Student: The target is the flagellar protein FlgN from Geobacteraceae: METKLLEETLVQQLQLFEELHALLEQETDELARMNLDAMEDVNRQKKDLAERVEAHNGSLRRMIAMIASEQGLASGVTLGSIAAAMGHKGDLVRLRHKLTVAAQRVQDTAAVNSTISERFARTASMTLGHLSRQINRSSVYGASGGYQQRSSVAVMINREA

The starting minibinder is: MDLEEIFKKQEKSFRNAIRIVIDLDDDDDDDPLSKSFQAQLLFQKLAKIFKKSKFFKKFFGFS

Predicted starting complex, target first:
Amino acid sequence: METKLLEETLVQQLQLFEELHALLEQETDELARMNLDAMEDVNRQKKDLAERVEAHNGSLRRMIAMIASEQGLASGVTLGSIAAAMGHKGDLVRLRHKLTVAAQRVQDTAAVNSTISERFARTASMTLGHLSRQINRSSVYGASGGYQQRSSVAVMINREA
Amino acid sequence: MDLEEIFKKQEKSFRNAIRIVIDLDDDDDDDPLSKSFQAQLLFQKLAKIFKKSKFFKKFFGFS
């Protein structure tokens, strides 16, 4: 049976997951350092990788659909279903296991980065809120005071929308 | 293409790759990549504000 082309495509998928995991680990380091320029570079590299992944997703999906048709399976079946229909021949069991581990590593590192990013964003948002309220209070004191402070803020927010 | 749209495309491409390999649930709220995208978008929006001000950049410890 024609497992070799599928196996080669899965090896490429594994390499893409390994590249993504490396970028996410680099992102963890740059988040910890709060290095905005390095973070922009990591984001650019993630964008380039995402374009390669998107193209590969298309190729893999088309291959799975072709094999599913040859095996008499419904369209939209999973990789696991295809591997089972092919009798787990060749290296498919080992490759699917490696892919699962690599995908889990990607998810784990993404979760770490999400936690770090969320904490920084929440702290910055709270501090900006305090500074914004202090600026608005000082502005109203100098201009008119009282009721107009609340009206002016609401008007500015609506106009900015 | 703005930053939000770029991050959405990135997250979708990576999530789709994982779904092809692993039969994941469709619950996107618990997906680490989806949560990471939302946090990173907020972080980048705030970082752009602080990047233009040396005072805020130093105050928040950004490099």
């Amino acid at each position: 049976m024609e497992t070799k082309l599928l196996e080669e495509t899965l090896v490429q998928q594994l390499q893409l997951f390994e590249e993504l995991h490396a970028l996410l680990e680099q992102e963890t380091d740059e988040l910890a350092r709060m290095n905005l320029d390095a973070m922009e570079d990591v984001n650019r590299q993630k964008k380039d990788l995402a374009e390669r992944v998107e193209a590969h997703n298309g190729s893999l999906r088309r291959m799975i659909a072709m094999i599913a048709s040859e095996q008499g399976l419904a369209s939209g079946v999973t990789l696991g279903s295809i591997a089972a229909a092919m009798g787990h021949k060749g290296d498919l069991v080992r490759l699917r296991h490696k892919l699962t581990v690599a995908a889990q590593r990607v998810q784990d590192t993404a979760a770490v980065n999400s936690t770090i990013s969320e904490r920084f964003a929440r702290t910055a948002s709270m501090t900006l809120g305090h500074l914004s309220r202090q600026i608005n209070r000082s502005s109203v004191y100098g201009a008119s005071g009282g009721y107009q402070q609340r009206s002016s803020v609401a008007v500015m927010i609506n106009r900015e929308a | 293409m703005d930053l939000e749209e770029i991050f959405k495309k990135q997250e979708k491409s990576f999530r789709n790759a994982i779904r092809i390999v692993i039969d994941l649930d469709d619950d996107d709220d618990d997906d680490p990549l989806s949560k990471s995208f939302q946090a990173q978008l907020l972080f980048q929006k705030l970082a752009k504000i602080f990047k233009k001000s040396k005072f805020f950049k130093k105050f928040f410890g950004f490099s």

All structures and effects on binding here are computed predictions, not laboratory measurements.

Which way does Ala17Tyr in the binder move binding?

Tutor: Sharply downward, in the prediction. Ala17, in helix 1, rests against the target's Phe17, and with tyrosine the binder has no reliable placement. The spot probably lacks room for a large ring.

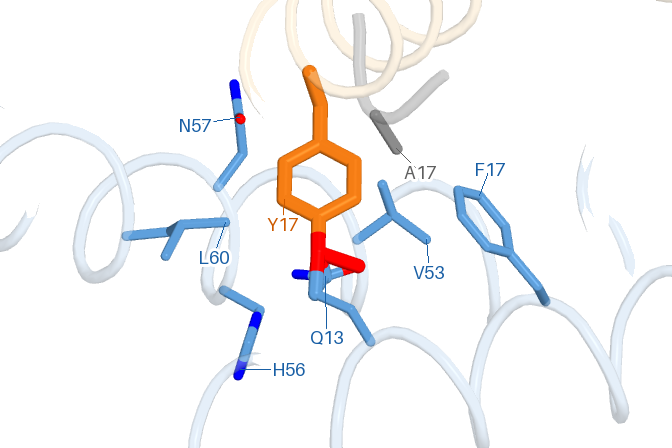
Ala17Tyr near target Gln13, Phe17 and Asn57, with the old side chain gray, the new one orange and target residues blue. These views use one predicted model apiece and draw its polar contacts as dashes; the text goes by what most predictions agree on, which may be fewer bonds.

Student: Does Ile6Glu strengthen binding?

Tutor: No, predicted binding stays about the same. Ile6, in helix 1, only grazes the target's Lys47. Glutamate lies more closely against it, but with no clear benefit, so the swap is not kept.

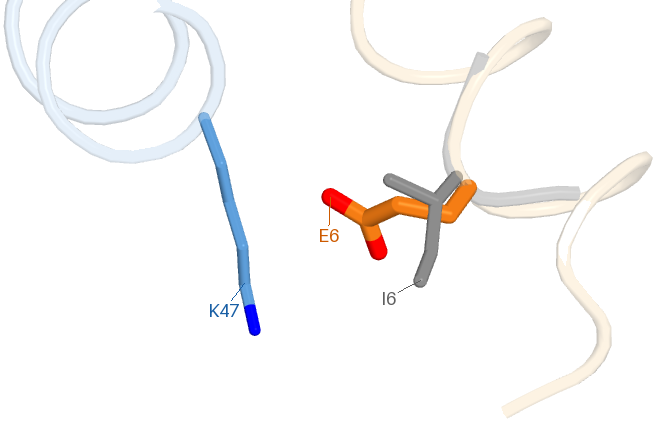
Ile6Glu beside target Lys47.

Student: Is the Phe43His mutant worth pursuing?

Tutor: No, it is predicted to bind worse. Phe43, in helix 2, sits among the target's Leu31, Leu36 and Phe120. The mutant's position is uncertain, but a smaller, polar ring plausibly suits this greasy patch less well.

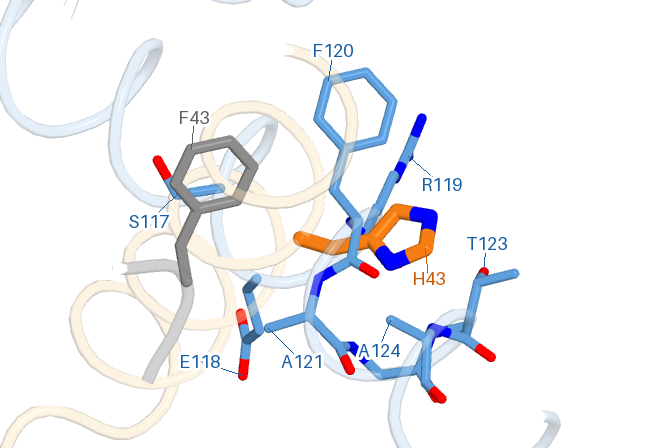
Phe43His laid onto the earlier design's pose, near target Ser117, Phe120 and Ala121.

Student: Hypothetically, would Gln10Lys make binding worse or better?

Tutor: Far worse, as modelled. Gln10, in helix 1, lies against the target's Lys46, Lys47 and Ala50, and the mutant finds no convincing fit. Repulsion from those two lysines is a likely cause.

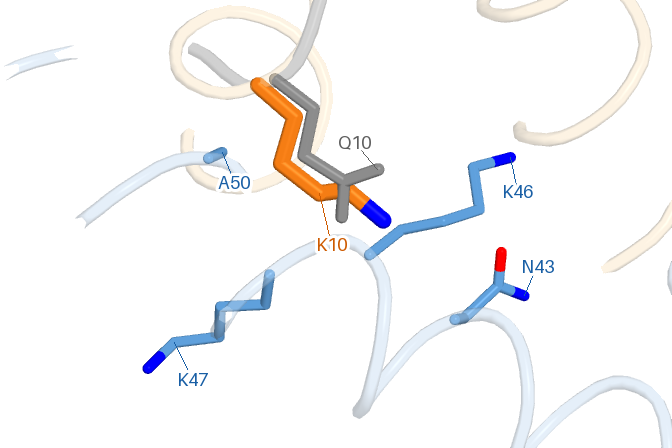
Gln10Lys near target Lys46, Lys47 and Ala50.

Student: Does Phe14Met compromise binding relative to the working design?

Tutor: Yes, it is predicted to. Phe14, in helix 1, nestles among the target's Leu20, Leu49, Ala50 and Val53. With methionine the complex becomes uncertain, suggesting that a flexible hydrophobic chain cannot replace the broad, rigid ring.

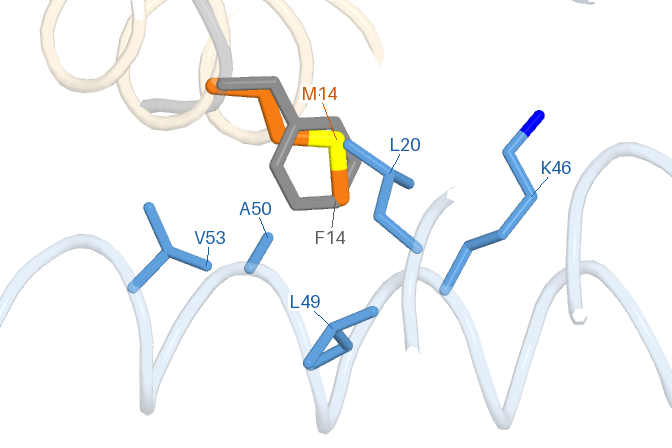
Phe14Met among target Leu20, Leu49, Ala50 and Val53.

Student: Is Gln10Arg + Phe14Glu + Phe43Leu predicted to bind more strongly?

Tutor: No, it appears to bind far more weakly, with no dependable arrangement on the target. Arginine brings positive charge toward the target's lysines, glutamate puts a charge in a hydrophobic site, and leucine removes the ring beside the target's Phe120. Any of these could hurt, and their shares cannot be separated.

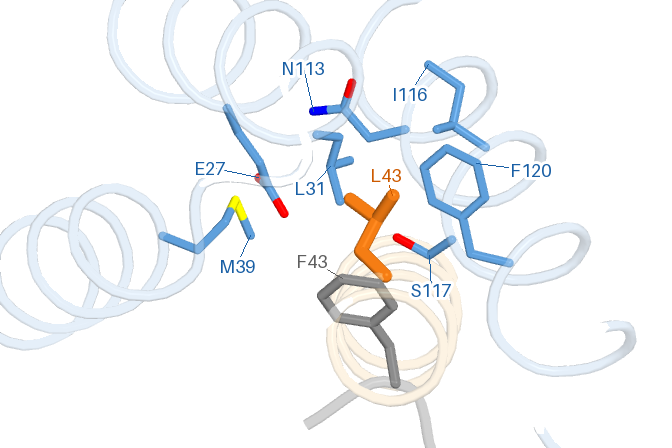
Phe43Leu laid onto the earlier design's pose, near target Leu31, Met39 and Phe120.

Student: In which direction does binding go with Phe50Arg?

Tutor: Downward, by prediction. Phe50, in helix 2, covers the target's Ala124 and Leu128, and the mutant cannot be placed with confidence. A charged group is presumably a poor partner for that nonpolar surface.

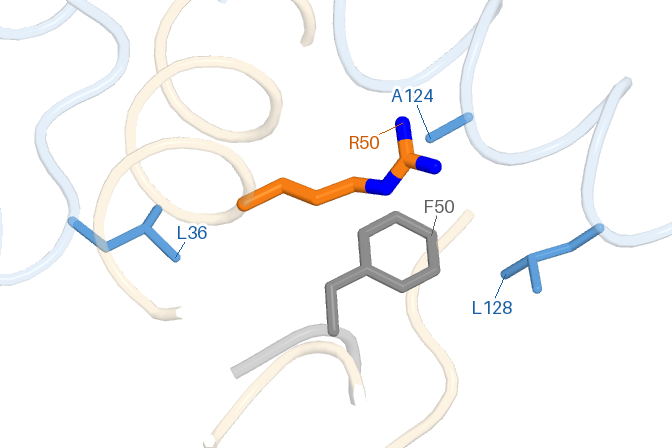
Phe50Arg laid onto the earlier design's pose, near target Leu36, Ala124 and Leu128.

Student: Does Ile22Leu strengthen the binder's hold?

Tutor: Yes, it strengthens predicted binding. Both side chains, at the end of helix 1, touch the target's Thr100 and Ala103. Elsewhere, binder Asp23 gains a hydrogen bond to the backbone of target Leu79, and binder Ser13 settles against target Ala50 and Glu54, although binder Pro32 leaves target Ala111. Leucine's different branching may let the helix seat better. Leu22 joins the working design.

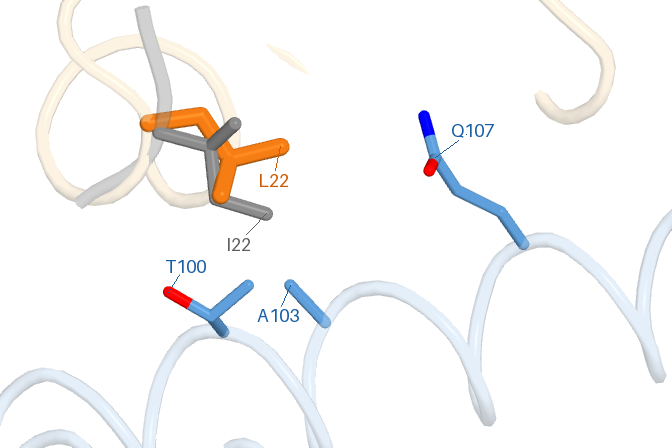
Ile22Leu beside target Thr100, Ala103 and Gln107.

Student: Is Phe14Tyr + Phe37Leu + Phe62Lys worth pursuing?

Tutor: No, it is expected to bind worse. Tyr14 keeps the ring's contacts and adds hydrogen bonds to the target backbone at Lys46 and Ala50. Binder position 37 has no lasting contact either way. In the binder's tail, Phe62 lies on target Met34, Leu36 and Phe120, and lysine gives all that up. This loss is a plausible cause, but no swap is isolated.

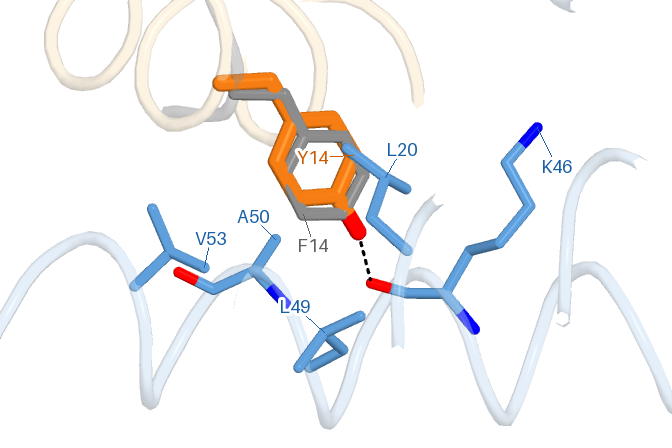
Phe14Tyr near target Leu20, Lys46, Ala50 and Val53.

Student: Would Leu33Ile make this a worse binder or a better one?

Tutor: Neither, according to the prediction. Leu33, early in helix 2, contacts the target's Val106 and Ala110, while isoleucine only brushes them. Close packing here seems to matter little, and the working design keeps leucine.

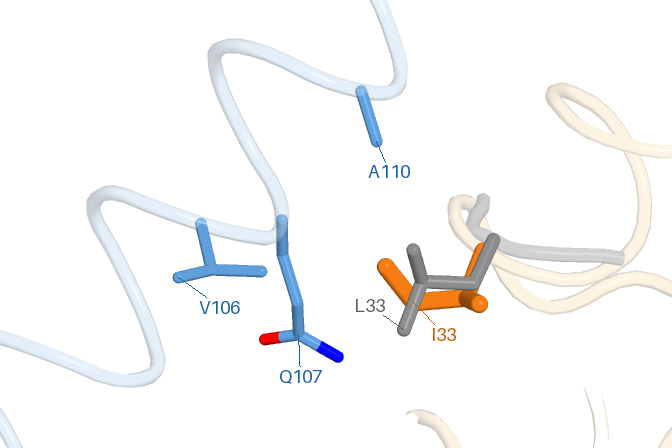
Leu33Ile near target Val106, Gln107 and Ala110.

Student: Does Gln38Ala compromise binding?

Tutor: No, its computed binding matches the working design's. Neither residue at this helix 2 position consistently reaches the target, which probably explains the tolerance. The swap is not carried forward.

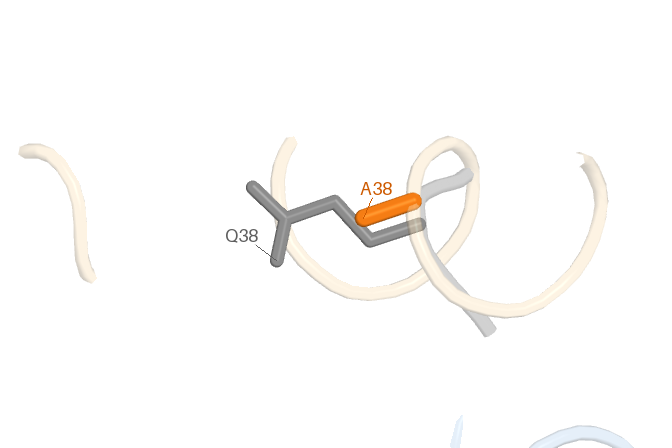
Gln38Ala, with no target residue close enough to be drawn.

Student: Is the Ser36His mutant predicted to bind more strongly?

Tutor: Yes, it appears to. Ser36, in helix 2, touches the target's Ala110 and hydrogen-bonds to its backbone. Histidine does the same and also forms a hydrogen bond with target Lys46. The longer polar side chain seems to bridge two target helices, outweighing some packing lost at binder Gln10 and Leu33. His36 joins Leu22 in the working design.

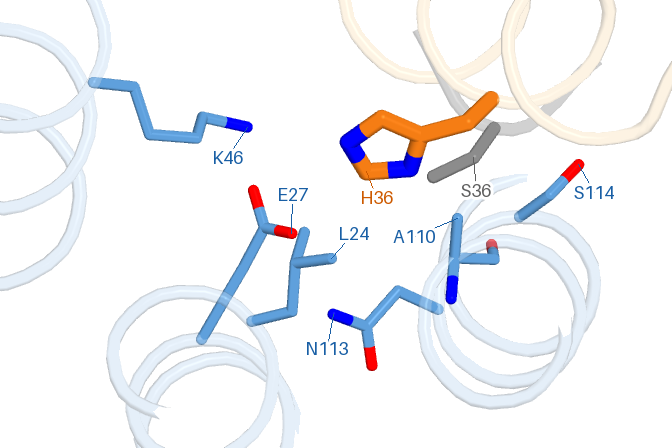
Ser36His among target Leu24, Glu27, Lys46 and Ala110.

Student: Which way does binding shift with Gln40Thr?

Tutor: No shift is predicted. Gln40, in helix 2, hydrogen-bonds to the target's Asn43 and Lys46, which the shorter threonine scarcely reaches. Those bonds may be worth little more than bonds to water. The working design stays as it is.

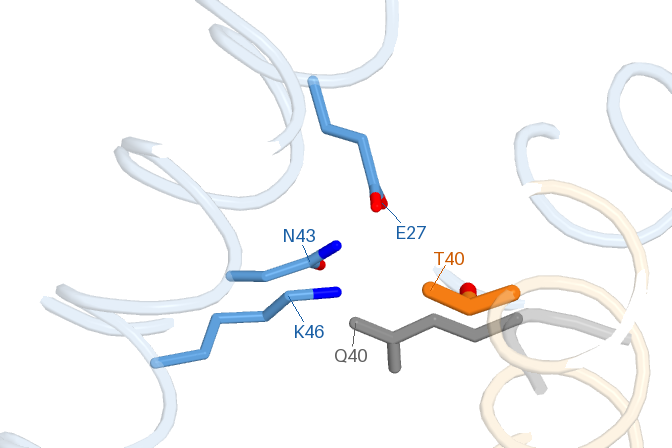
Gln40Thr near target Glu27, Asn43 and Lys46.

Student: Does Ile6Glu + Ser13Ile + His36Ser strengthen binding?

Tutor: No, modelled binding gets weaker. Glu6 forms a salt bridge with the target's Lys47, but Ile13, in helix 1, loses serine's hydrogen bond to target Glu54 while gaining contact with Val53. Ser36 still touches target Ala110 but lacks histidine's hydrogen bonds. The lost polar contacts may outweigh the gains, though the blame cannot be pinned on one swap.

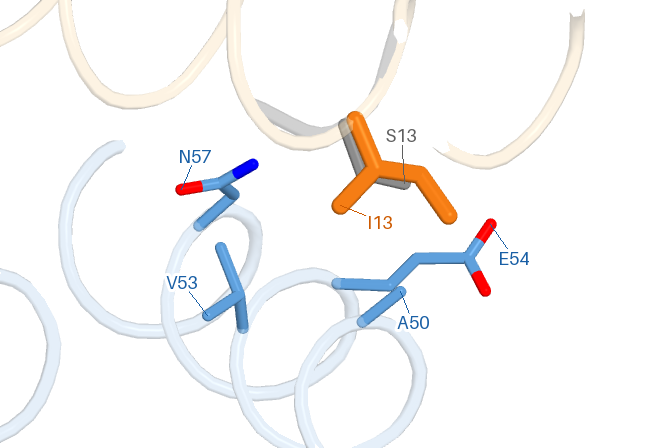
Ser13Ile near target Ala50, Val53, Glu54 and Asn57.

Student: Is Ile6Asp + Ala17Tyr + Ile18Phe worth taking further?

Tutor: No, it is predicted to bind far worse. Asp6 pairs with the target's Lys47, Tyr17 touches target Gln13 as well as Phe17, and Phe18 keeps isoleucine's partners, target Phe17, Ala103 and Gln107. However, binder Val21 comes off target Phe17, and binder Asp23 loses its bond to the target backbone. The added bulk may displace helix 1, which would fit the result for Ala17Tyr alone.

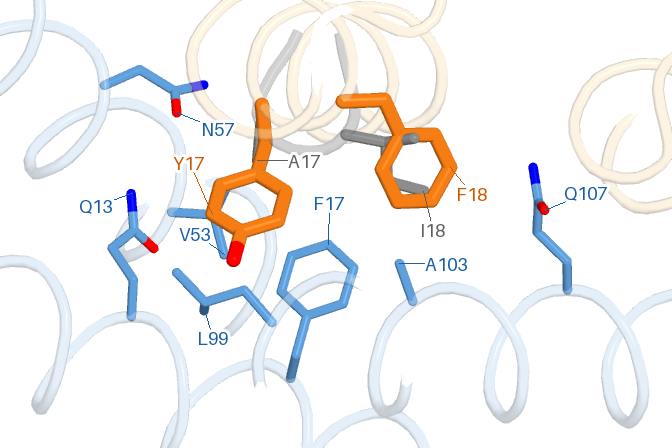
Ala17Tyr and Ile18Phe near target Gln13, Phe17, Ala103 and Gln107.

Student: Hypothetically, would Ile6Glu + Leu33Ile + Phe50Leu make binding worse or better?

Tutor: Better, in the prediction. Glu6 turns a glancing contact with the target's Lys47 into a salt bridge. Binder position 33 only skims target Val106 and Ala110, before and after. Leu50 rests on target Leu128, whereas phenylalanine in the working design rests on Ala124. Some polar contacts disappear, including the bond from binder His36 to the target backbone.

Ile6Glu and Leu33Ile each change little on earlier designs, which makes Phe50Leu a tempting explanation. But it is never tried alone, so the credit belongs to the combination. All three swaps enter the working design.

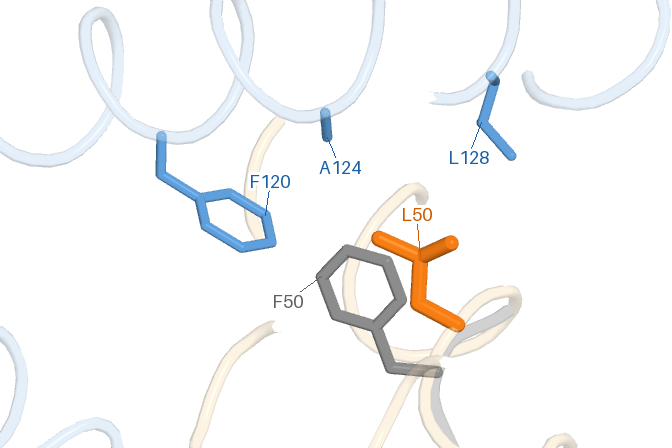
Phe50Leu near target Phe120, Ala124 and Leu128.

Student: Does His36Ser compromise binding relative to this working design?

Tutor: Yes, predicted binding falls a long way. Here His36 lies against the target's Leu24 and Ala110 and hydrogen-bonds to its Glu27 and Lys46. Serine keeps only the contact with Ala110, and binder Ala39, Leu50 and Phe59 also lose packing. Polar contacts regained elsewhere do not compensate. As a lone swap, this is good evidence that histidine helps anchor helix 2, and it stays.

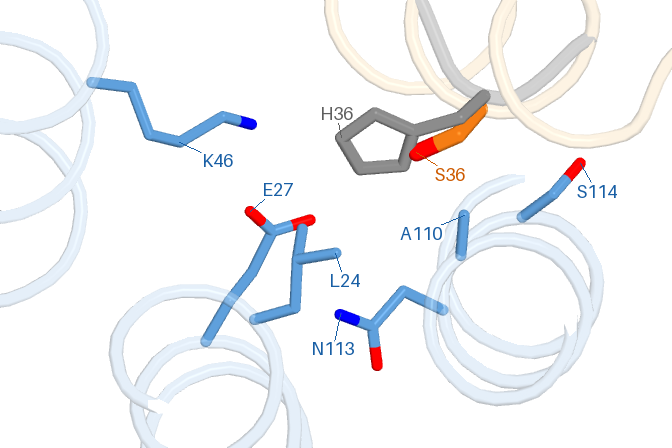
His36Ser among target Leu24, Glu27, Lys46 and Ala110.

Student: Is His36Ser + Lys45Gln + Ser53Thr predicted to bind more strongly?

Tutor: No, it appears to bind far more weakly. Ser36 again retains only target Ala110. Gln45, in helix 2, loses lysine's contact with target Ala161, and binder loop position 53 has no stable contact as either residue. Losing histidine could account for the drop, and the other swaps do not rescue it.

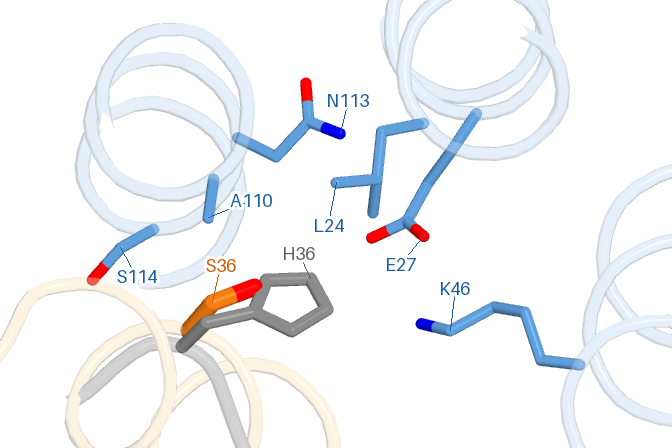
His36Ser in the triple mutant, near target Leu24, Glu27, Lys46 and Ala110.

Student: Which design is best overall?

Tutor: The one carrying Ile6Glu + Ile22Leu + Leu33Ile + Ser36His + Phe50Leu. It is predicted to bind far better than the start, with a confidently modelled interface. Its sequence is: MDLEEEFKKQEKSFRNAIRIVLDLDDDDDDDPISKHFQAQLLFQKLAKILKKSKFFKKFFGFS

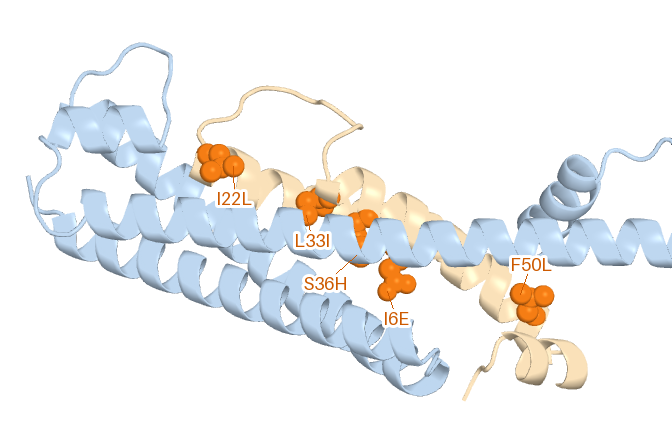
The whole final complex, with the target pale blue, the binder pale orange and side chains that differ from the start as orange spheres.

Student: What does this target want from a binder?

Tutor: The predictions favor well-fitted hydrophobic side chains with a few well-placed polar ones. On binder helix 1, that means phenylalanine at 14 for the patch around target Leu20 and Val53, a small residue at 17 against target Phe17, and leucine at 22 beside target Thr100 and Ala103. Near the target's Lys46 and Lys47, they favor neutral glutamine at binder position 10 and accept glutamate at 6, though that gives no clear gain alone.

On helix 2, the best-supported preference is histidine at 36, reaching target Glu27 and Lys46. The predictions also favor phenylalanine at 43 against target Leu31, Leu36 and Phe120, and a nonpolar residue such as leucine at 50 against target Leu128. Binder Ser13 and Phe62 look worth keeping, although that evidence comes only from combined swaps. Positions 33, 38 and 40 tolerate the changes tried.

In the binder, the predictions argue against positive charge at 10 or 50, bulk at 17, giving up phenylalanine at 14 or 43, and shrinking His36 back to serine.